Researcher: How does a minibinder grip exposed strands where hydrophobic side chains lie among charges and bare backbone? That is the problem at this site on the SOUL heme-binding protein of Chlamydomonas.

The target is: MMLPNSNEADPIFPPYTVVSKNADYALRLYDVFPVVEMDYGRREEGYASLGSYFDGSNDAGEKFAYSQPVVMEYHPDGRKVMQMYVGARRGQEAAAASGAKPPPVSSLPAPSEPGVRLNVSGGELVAVAQFDGFITPTSAEAVRRRLAACLARDGLKTADTDGEGGRFRCSQYGAVYQLGPRLNELLLRVKL

The 90-residue starting binder is: EDEDDEIERLRREVEELDRRLESGSDDPEDLKELFKAILELIMKFKERIRRANGKGKKRKKKYFELLQKLMEILRKVYAEYQELKLKEKQ

Backbone model:
């Protein structure tokens, strides 16, 4: 078994503040935080290659705390990017949960797997809408359209990158090997 | 402008923002404009880190440290804004 089903430590989460919340969506202000990311075709490729970084596939052999959610970024040209938060060395989950700052991306060891790269995420205002079931092109587009309409109703605009026909992101919570549907979120960057 | 001069200019800009917040504001519209300006600056710094492929770790570290300072300031601005909005609803 390459990933233990019995990981006793709770996952860590990228830090954010809830700016506002209503029945339709939440606005979150995300701190800046490092991620490992890669382009992927099938999600299993991303889970395996990014997961290996957390298990020591990097130039220091360091192990990191597993995190949630997994973020899938969908681009208009069809490119898909998977991202996972790197917030603590393995064994340091309690400090991360108690508000320790994310590590600087420059302090993290270089990934060993081809196609895996370090990047910086967060530092943005994000509108978030939950949805159940599987993430499909139809279900994601329906949620995106509804969220955009709710933002417009409330006098908020999506950032140009996340406008109609632009990029959007979906978050999935739960263990990556979990069977069946998981809690999903649709994310749109908001500009003021 | 060479990149070391740019980093130093940005550091001074971040310190100026922190000083402006320390002096306080009773106007929520001022805080809202400051919040917006800081978000825009964060986006610029994130792009600098992304474009720094092939550049040294020290430069990426300096940009990331500035990003973290900007986030600290942004959280303070948000907290002050919330306080003012709560008092207005009294």
């Amino acid at each position: 078994m390459m990933l233990p089903n019995s990981n006793e430590a709770d996952p860590i989460f990228p830090p954010y503040t809830v700016v506002s919340k209503n029945a339709d969506y939440a606005l979150r202000l995300y701190d800046v935080f490092p991620v490992v990311e890669m382009d992927y075709g099938r999600r299993e490729e991303g889970y395996a290659s990014l997961g290996s970084y957390f298990d020591g596939s990097n130039d220091a052999g360091e192990k990191f705390a597993y995190s949630q959610p997994v973020v899938m970024e969908y681009h208009p040209d069809g490119r898909k990017v998977m991202q996972m938060y790197v917030g603590a060395r393995r064994g340091q989950e309690a400090a991360a949960a108690s508000g320790a700052k994310p590590p600087p991306v420059s302090s993290l060891p270089a990934p060993s797997e081809p196609g895996v790269r370090l990047n910086v995420s967060g530092g943005e205002l994000v509108a978030v809408a939950q949805f159940d079931g599987f993430i499909t092109p139809t279900s994601a587009e329906a949620v995106r359209r509804r969220l955009a309409a709710c933002l417009a109703r409330d006098g908020l605009k999506t950032a140009d990158t996340d406008g109609e026909g632009g990029r959007f992101r979906c978050s999935q919570y739960g263990a990556v090997y979990q069977l069946g549907p998981r809690l999903n979120e649709l994310l749109l960057r908001v500009k003021l | 402008e060479d990149e070391d001069d740019e980093i130093e200019r940005l550091r001074r800009e971040v310190e100026e923002l922190d000083r402006r917040l320390e002096s306080g504001s009773d106007d929520p519209e001022d805080l809202k404009e400051l919040f917006k300006a800081i978000l825009e600056l964060i986006m610029k710094f994130k792009e600098r880190i992304r474009r720094a492929n092939g550049k040294g770790k020290k430069r990426k570290k300096k940009y990331f440290e500035l990003l973290q300072k900007l986030m600290e300031i942004l959280r303070k601005v948000y907290a002050e804004y919330q306080e003012l909005k709560l008092k207005e609803k009294q």

Modeller: It has to cover the nonpolar surface while accommodating the polar groups. All structures and outcomes here are computed rather than measured, with each effect drawn from a comparison of predicted interfaces. Each step mutates the baseline, the best design so far. Residues are the binder's unless marked as the target's.

Researcher: What does M43A do in helix 2?

Modeller: Predicted affinity is essentially unchanged, so M43 stays. Methionine rests against target R189 and alanine has no steady contact, suggesting that this packing contributes little.

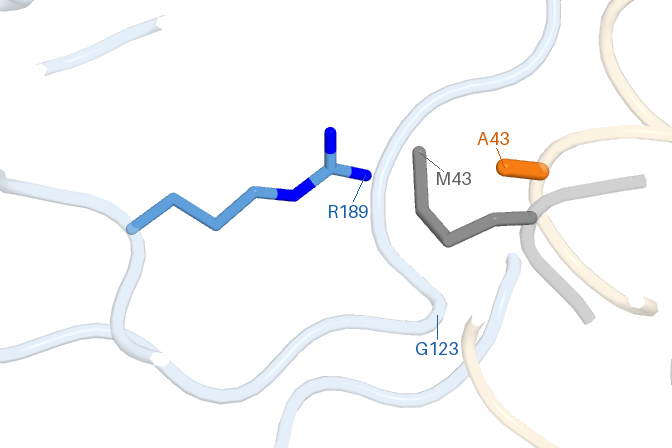
M43A near target G123 and R189, with the old side chain gray, the new one orange and target residues blue. In every panel, a dashed line is a polar contact in that particular model; the text counts only contacts that most of the models share.

Researcher: And E72D+L74F in helix 3?

Modeller: That is expected to hurt badly and is dropped. E72 forms a salt bridge with target K101 and L74 lies against target L29, but the variant cannot be placed reliably. Either the shorter acid or the bulkier ring could be responsible.

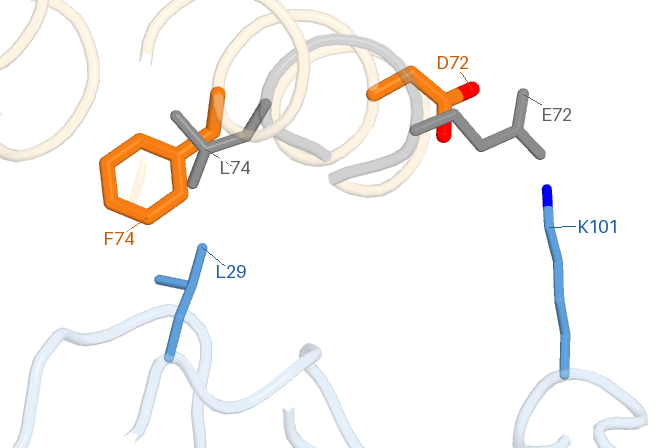
E72D+L74F with target L29 and K101.

Researcher: What about L39P+L67Y+Q82A?

Modeller: Predicted affinity decreases sharply, and the baseline stands. L67 sits against target V32, while L39 and Q82 only graze the target. The variant has no dependable binding geometry. Proline may disrupt helix 2, or tyrosine may crowd the interface.

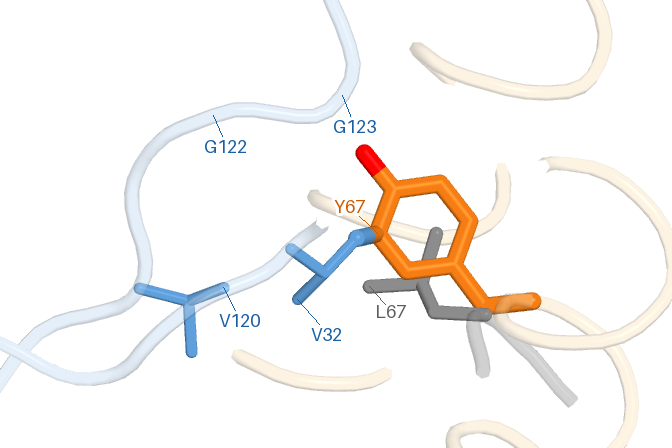
L67Y with target V32, V120, G122 and G123.

Researcher: How does E72H+R75N fare?

Modeller: It is expected to hurt, so neither mutation stays. The salt bridges to target K101 and D31 both disappear: H72 has no steady partner, and N75 only brushes target T17 and L29. K46 also stops packing against target G122. Lost charge pairing is a plausible cause.

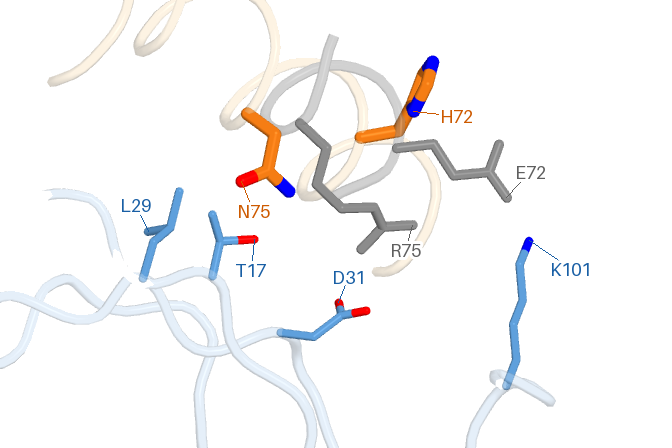
E72H+R75N with target T17, L29, D31 and K101.

Researcher: What happens with F35H in helix 2?

Modeller: Predicted affinity decreases steeply, and F35 remains. Phenylalanine covers target L29 and L192, whereas the histidine variant finds no convincing placement. This single mutation suggests that a polar ring suits those leucines poorly.

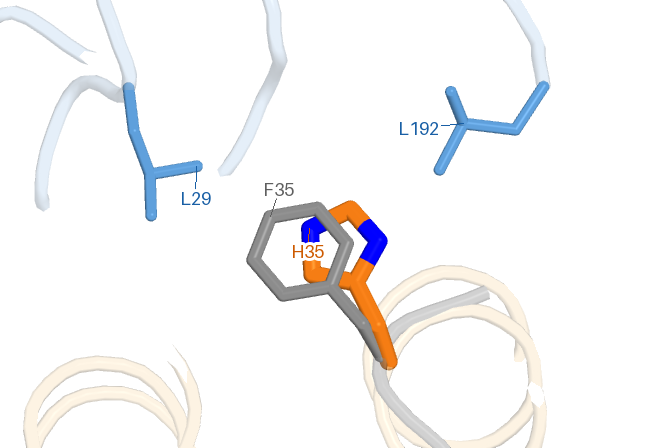
F35H with target L29 and L192.

Researcher: And F64W in helix 3?

Modeller: Predicted affinity increases, and W64 enters the baseline. Phenylalanine touches target V32, P103, P104 and V120. Tryptophan gives up target P103 but adds target F33, P34 and V105. Its broader ring probably covers this nonpolar patch better, even though K46 loses its packing against target G122 and Q68 its hydrogen bond to the backbone of target P102.

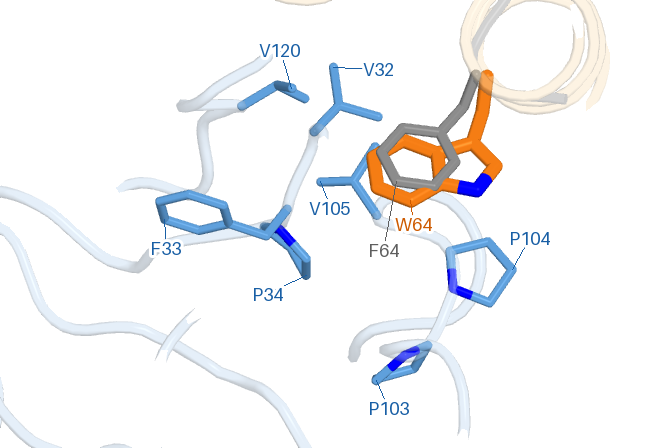
F64W with target V32, F33, P34, P103, P104, V105 and V120.

Researcher: What does K62G do?

Modeller: It leaves predicted affinity about level and is not kept. Neither residue at this helix 3 position makes steady contact with the target.

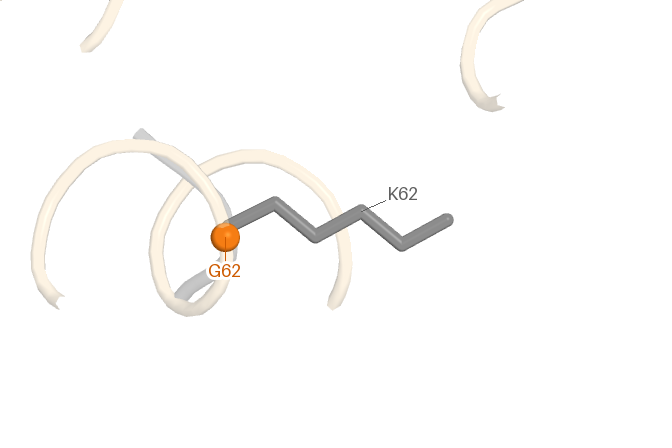
K62G, with no target residue close enough to draw.

Researcher: What about M43Q+R50E+R75Q?

Modeller: Predicted affinity hardly moves, so the baseline holds. Q43 trades packing against target R189 for a hydrogen bond to the backbone of target G123. E50 still touches target N119 but lies near the like charge of target E37. Q75 replaces the salt bridge to target D31 with a hydrogen bond. Gains and losses may cancel.

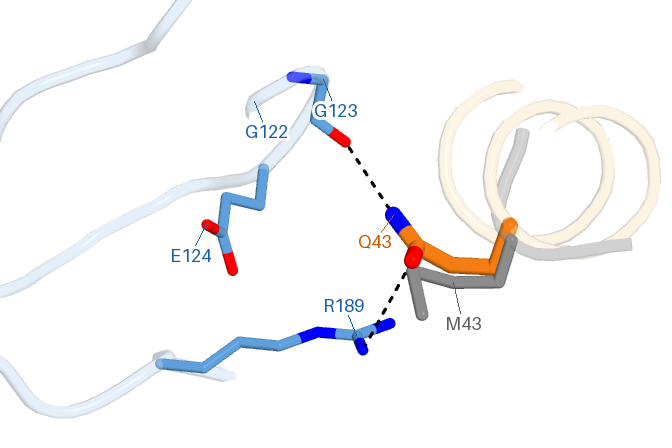
M43Q with target G122, G123, E124 and R189.

Researcher: How does F35L+Y78F fare?

Modeller: This step is expected to help, and both mutations carry forward. Leucine preserves the contact with target L192. In helix 3, Y78 rests on target V19, while F78 also reaches target L29 and L125, so shedding the hydroxyl may suit that hydrophobic cluster. K36 gains packing and a backbone hydrogen bond with target L192, while W64 loses target V32. Neither mutation can take sole credit.

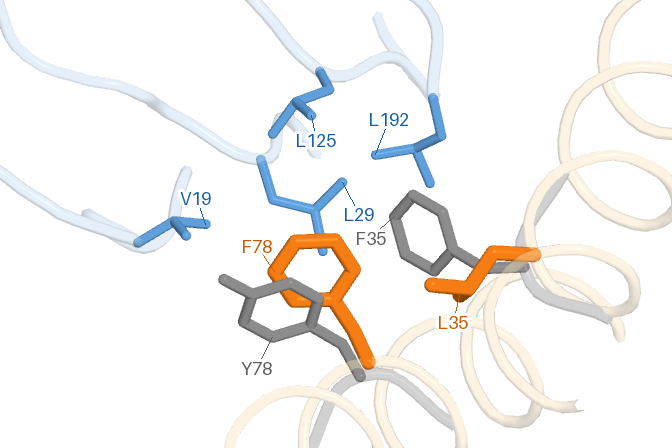
F35L+Y78F with target V19, L29, L125 and L192.

Researcher: And K36L+K46Y+R75V?

Modeller: A large decrease in predicted affinity rules it out. In the baseline, K36 holds target L192 and R75 pairs with target D31. K46, in helix 2, lies along target V120 and S121 and hydrogen-bonds to the backbone of target G122, despite the positive target R189 nearby. The variant has no reliable placement, perhaps because these polar links are disturbed together.

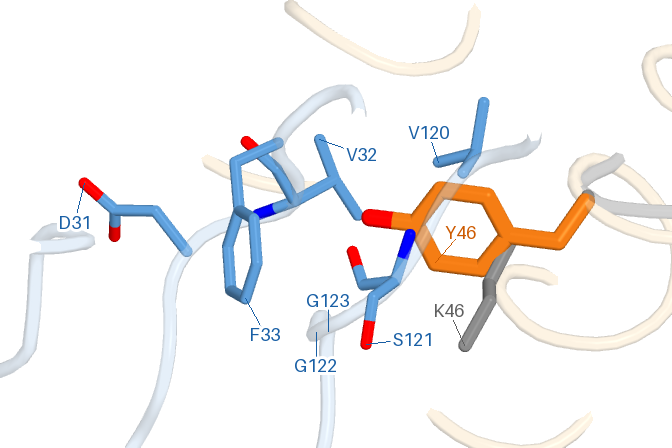
K46Y with target V32, V120, S121 and G122 among its neighbours.

Researcher: What happens with L35Y+K46L+E72Q?

Modeller: It is expected to hurt severely and is discarded. No trustworthy complex emerges. L46 cannot make lysine's hydrogen bond to target G122, and Y35 brings bulk and a hydroxyl to where leucine meets target L192. E72 only skims target K101 in this baseline, making it a less likely cause.

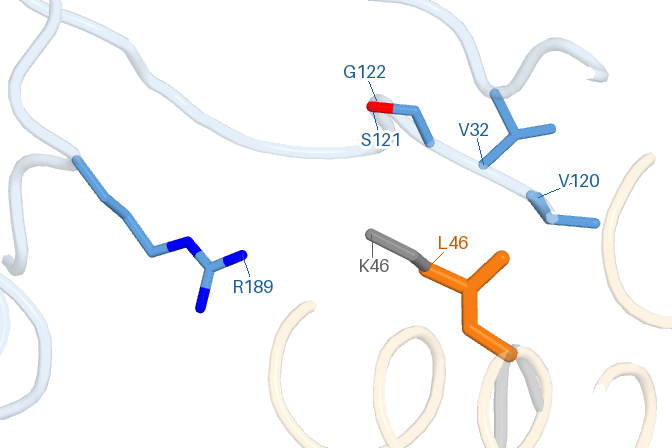
K46L with target V32, V120, S121, G122 and R189.

Researcher: What about L35F+K46I+Q68K?

Modeller: Predicted affinity again decreases greatly, with the binding geometry unresolved and the baseline retained. Earlier baselines tolerate F35 beside target L192, and Q68 hardly reaches target V32. Suspicion therefore falls on losing K46 and its hydrogen bond, although K46 is never mutated alone.

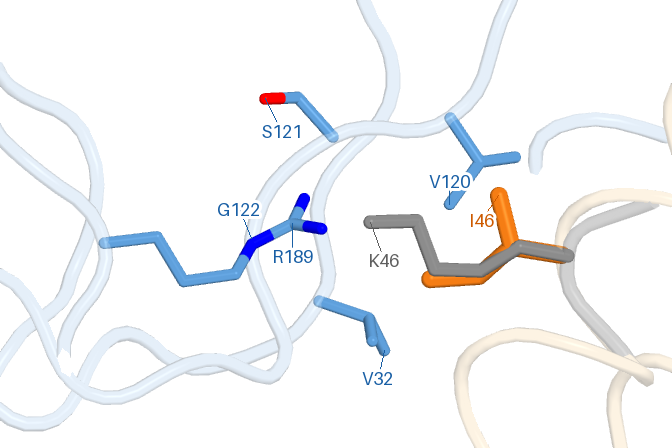
K46I with target V32, V120, S121, G122 and R189.

Researcher: And I49F+R50K in helix 2?

Modeller: There is no appreciable change in predicted affinity, and neither is kept. F49 adds target V105 and N119 to isoleucine's contact with target V120, and W64 gains target V32 and P34. However, where R50 grazes target N119, K50 sits near the positive target R79, and K36 loses its hydrogen bond. These may offset the extra packing.

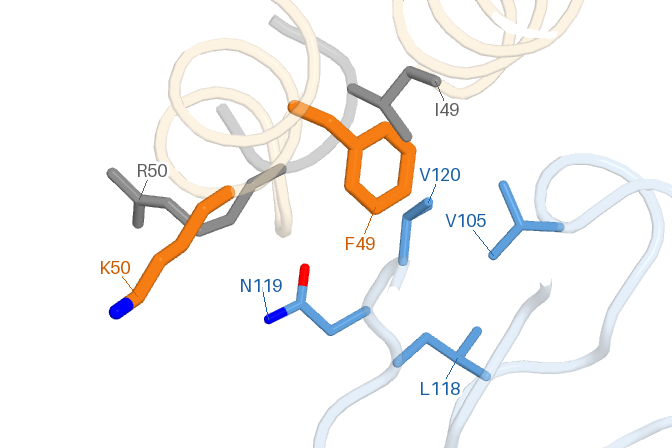
I49F+R50K with target V105, L118, N119 and V120.

Researcher: What does L35I+L67H+M71E do?

Modeller: Predicted affinity decreases, so the baseline stays. I35 and H67 retain contact with target L192 and V32, respectively. M71 lies against target D31, V32 and G123; glutamate keeps the first two and hydrogen-bonds to the backbone of target V32, but puts negative charge beside target D31. That repulsion, a polar H67 or the loss of K36's hydrogen bond may outweigh new contacts made by K46 and R50.

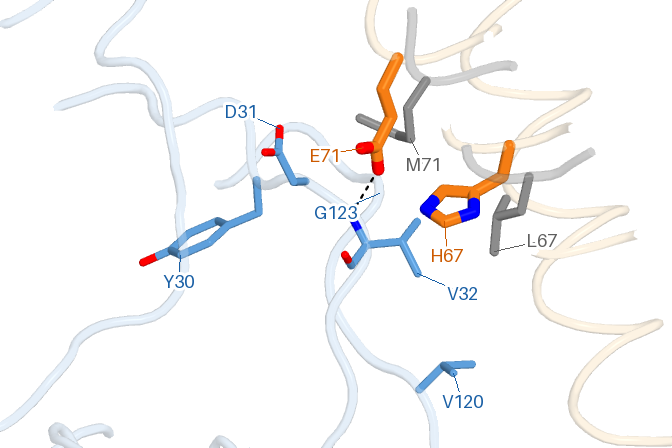
L67H+M71E with target Y30, D31, V32, V120 and G123.

Researcher: How does L10Y+A37E+G54P fare?

Modeller: It is expected to help, and all three join the baseline. These positions, in helix 1, helix 2 and a loop, have no steady target contact before or after. Elsewhere, I49 gains target V105 and W64 gains target V32 and P34, while K36 and N53 lose hydrogen bonds to the backbone of target L192 and L118. The effect may be indirect; the contacts do not clearly explain it.

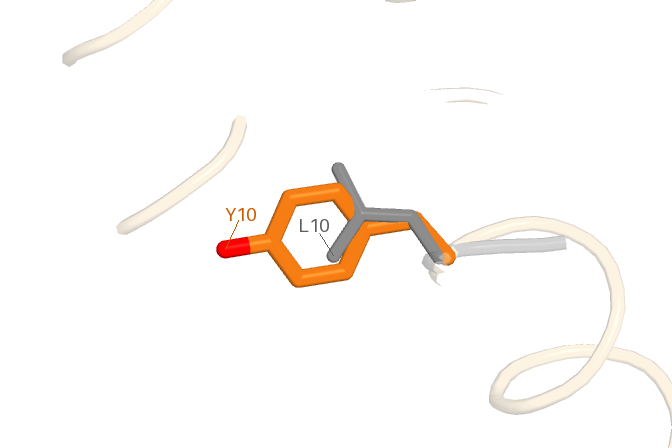
L10Y, with no target residue close enough to draw.

Researcher: And A79F in helix 3?

Modeller: Predicted affinity stays about the same, and A79 remains. Neither side chain engages the target steadily, so the added ring apparently has nothing to cover.

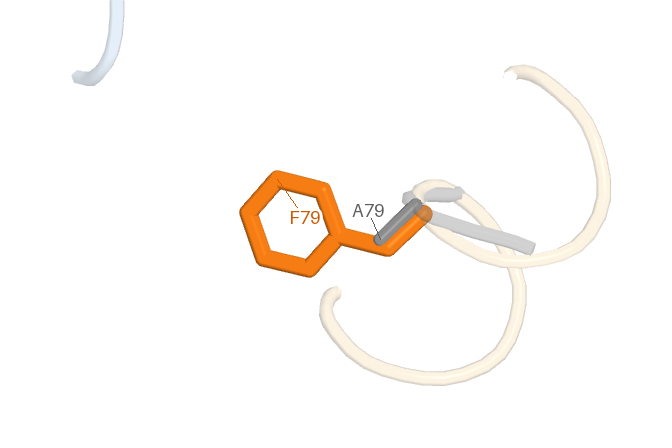
A79F, with no target residue close enough to draw.

Researcher: What about K61R?

Modeller: It is expected to make little difference and is not adopted. Both residues are long and positive, and both only brush target S106 from helix 3.

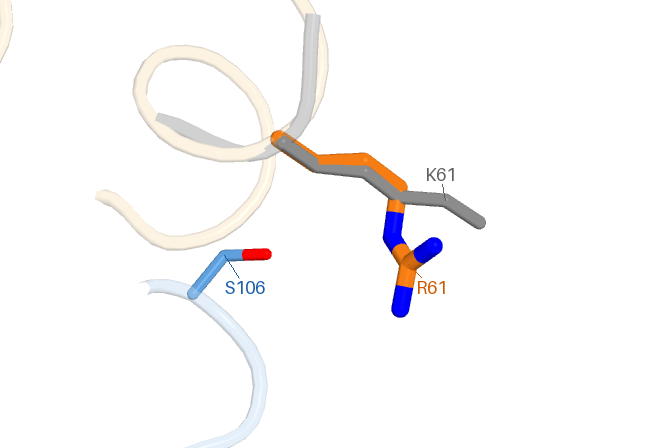
K61R with target S106.

Researcher: Which design comes out best overall?

Modeller: The one carrying L10Y+F35L+A37E+G54P+F64W+Y78F. Its predicted affinity is far above that of the start, and its interface is modelled with confidence.

Its sequence is: EDEDDEIERYRREVEELDRRLESGSDDPEDLKELLKEILELIMKFKERIRRANPKGKKRKKKYWELLQKLMEILRKVFAEYQELKLKEKQ

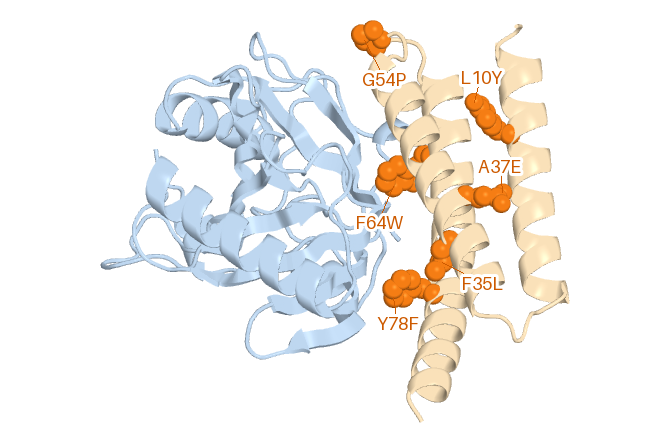
The whole final complex, with the target pale blue, the binder pale orange and side chains that differ from the start as orange spheres.

Researcher: So what does this target want from a binder?

Modeller: The predictions favor a hydrophobic face on helices 2 and 3. The clearest gain is tryptophan at 64, spread across target V32, F33, P34, P104, V105 and V120. Leucine at 35 against target L192 and phenylalanine at 78 against target V19, L29 and L125 are favored as a pair. I42, I49, L67, M71 and L74 fill out the face.

They also favor keeping lysine at 46, whose long chain packs while its tip bonds to the backbone of target G122. Position 75 seems to need a partner for target D31: arginine serves, and glutamine is tolerated in one combination.

They disfavor histidine at 35. On the weaker evidence of combined mutations, they also argue against replacing K46 with leucine, isoleucine or tyrosine, placing an acid beside target D31, putting proline inside helix 2, and adding bulky rings at 67 or 74.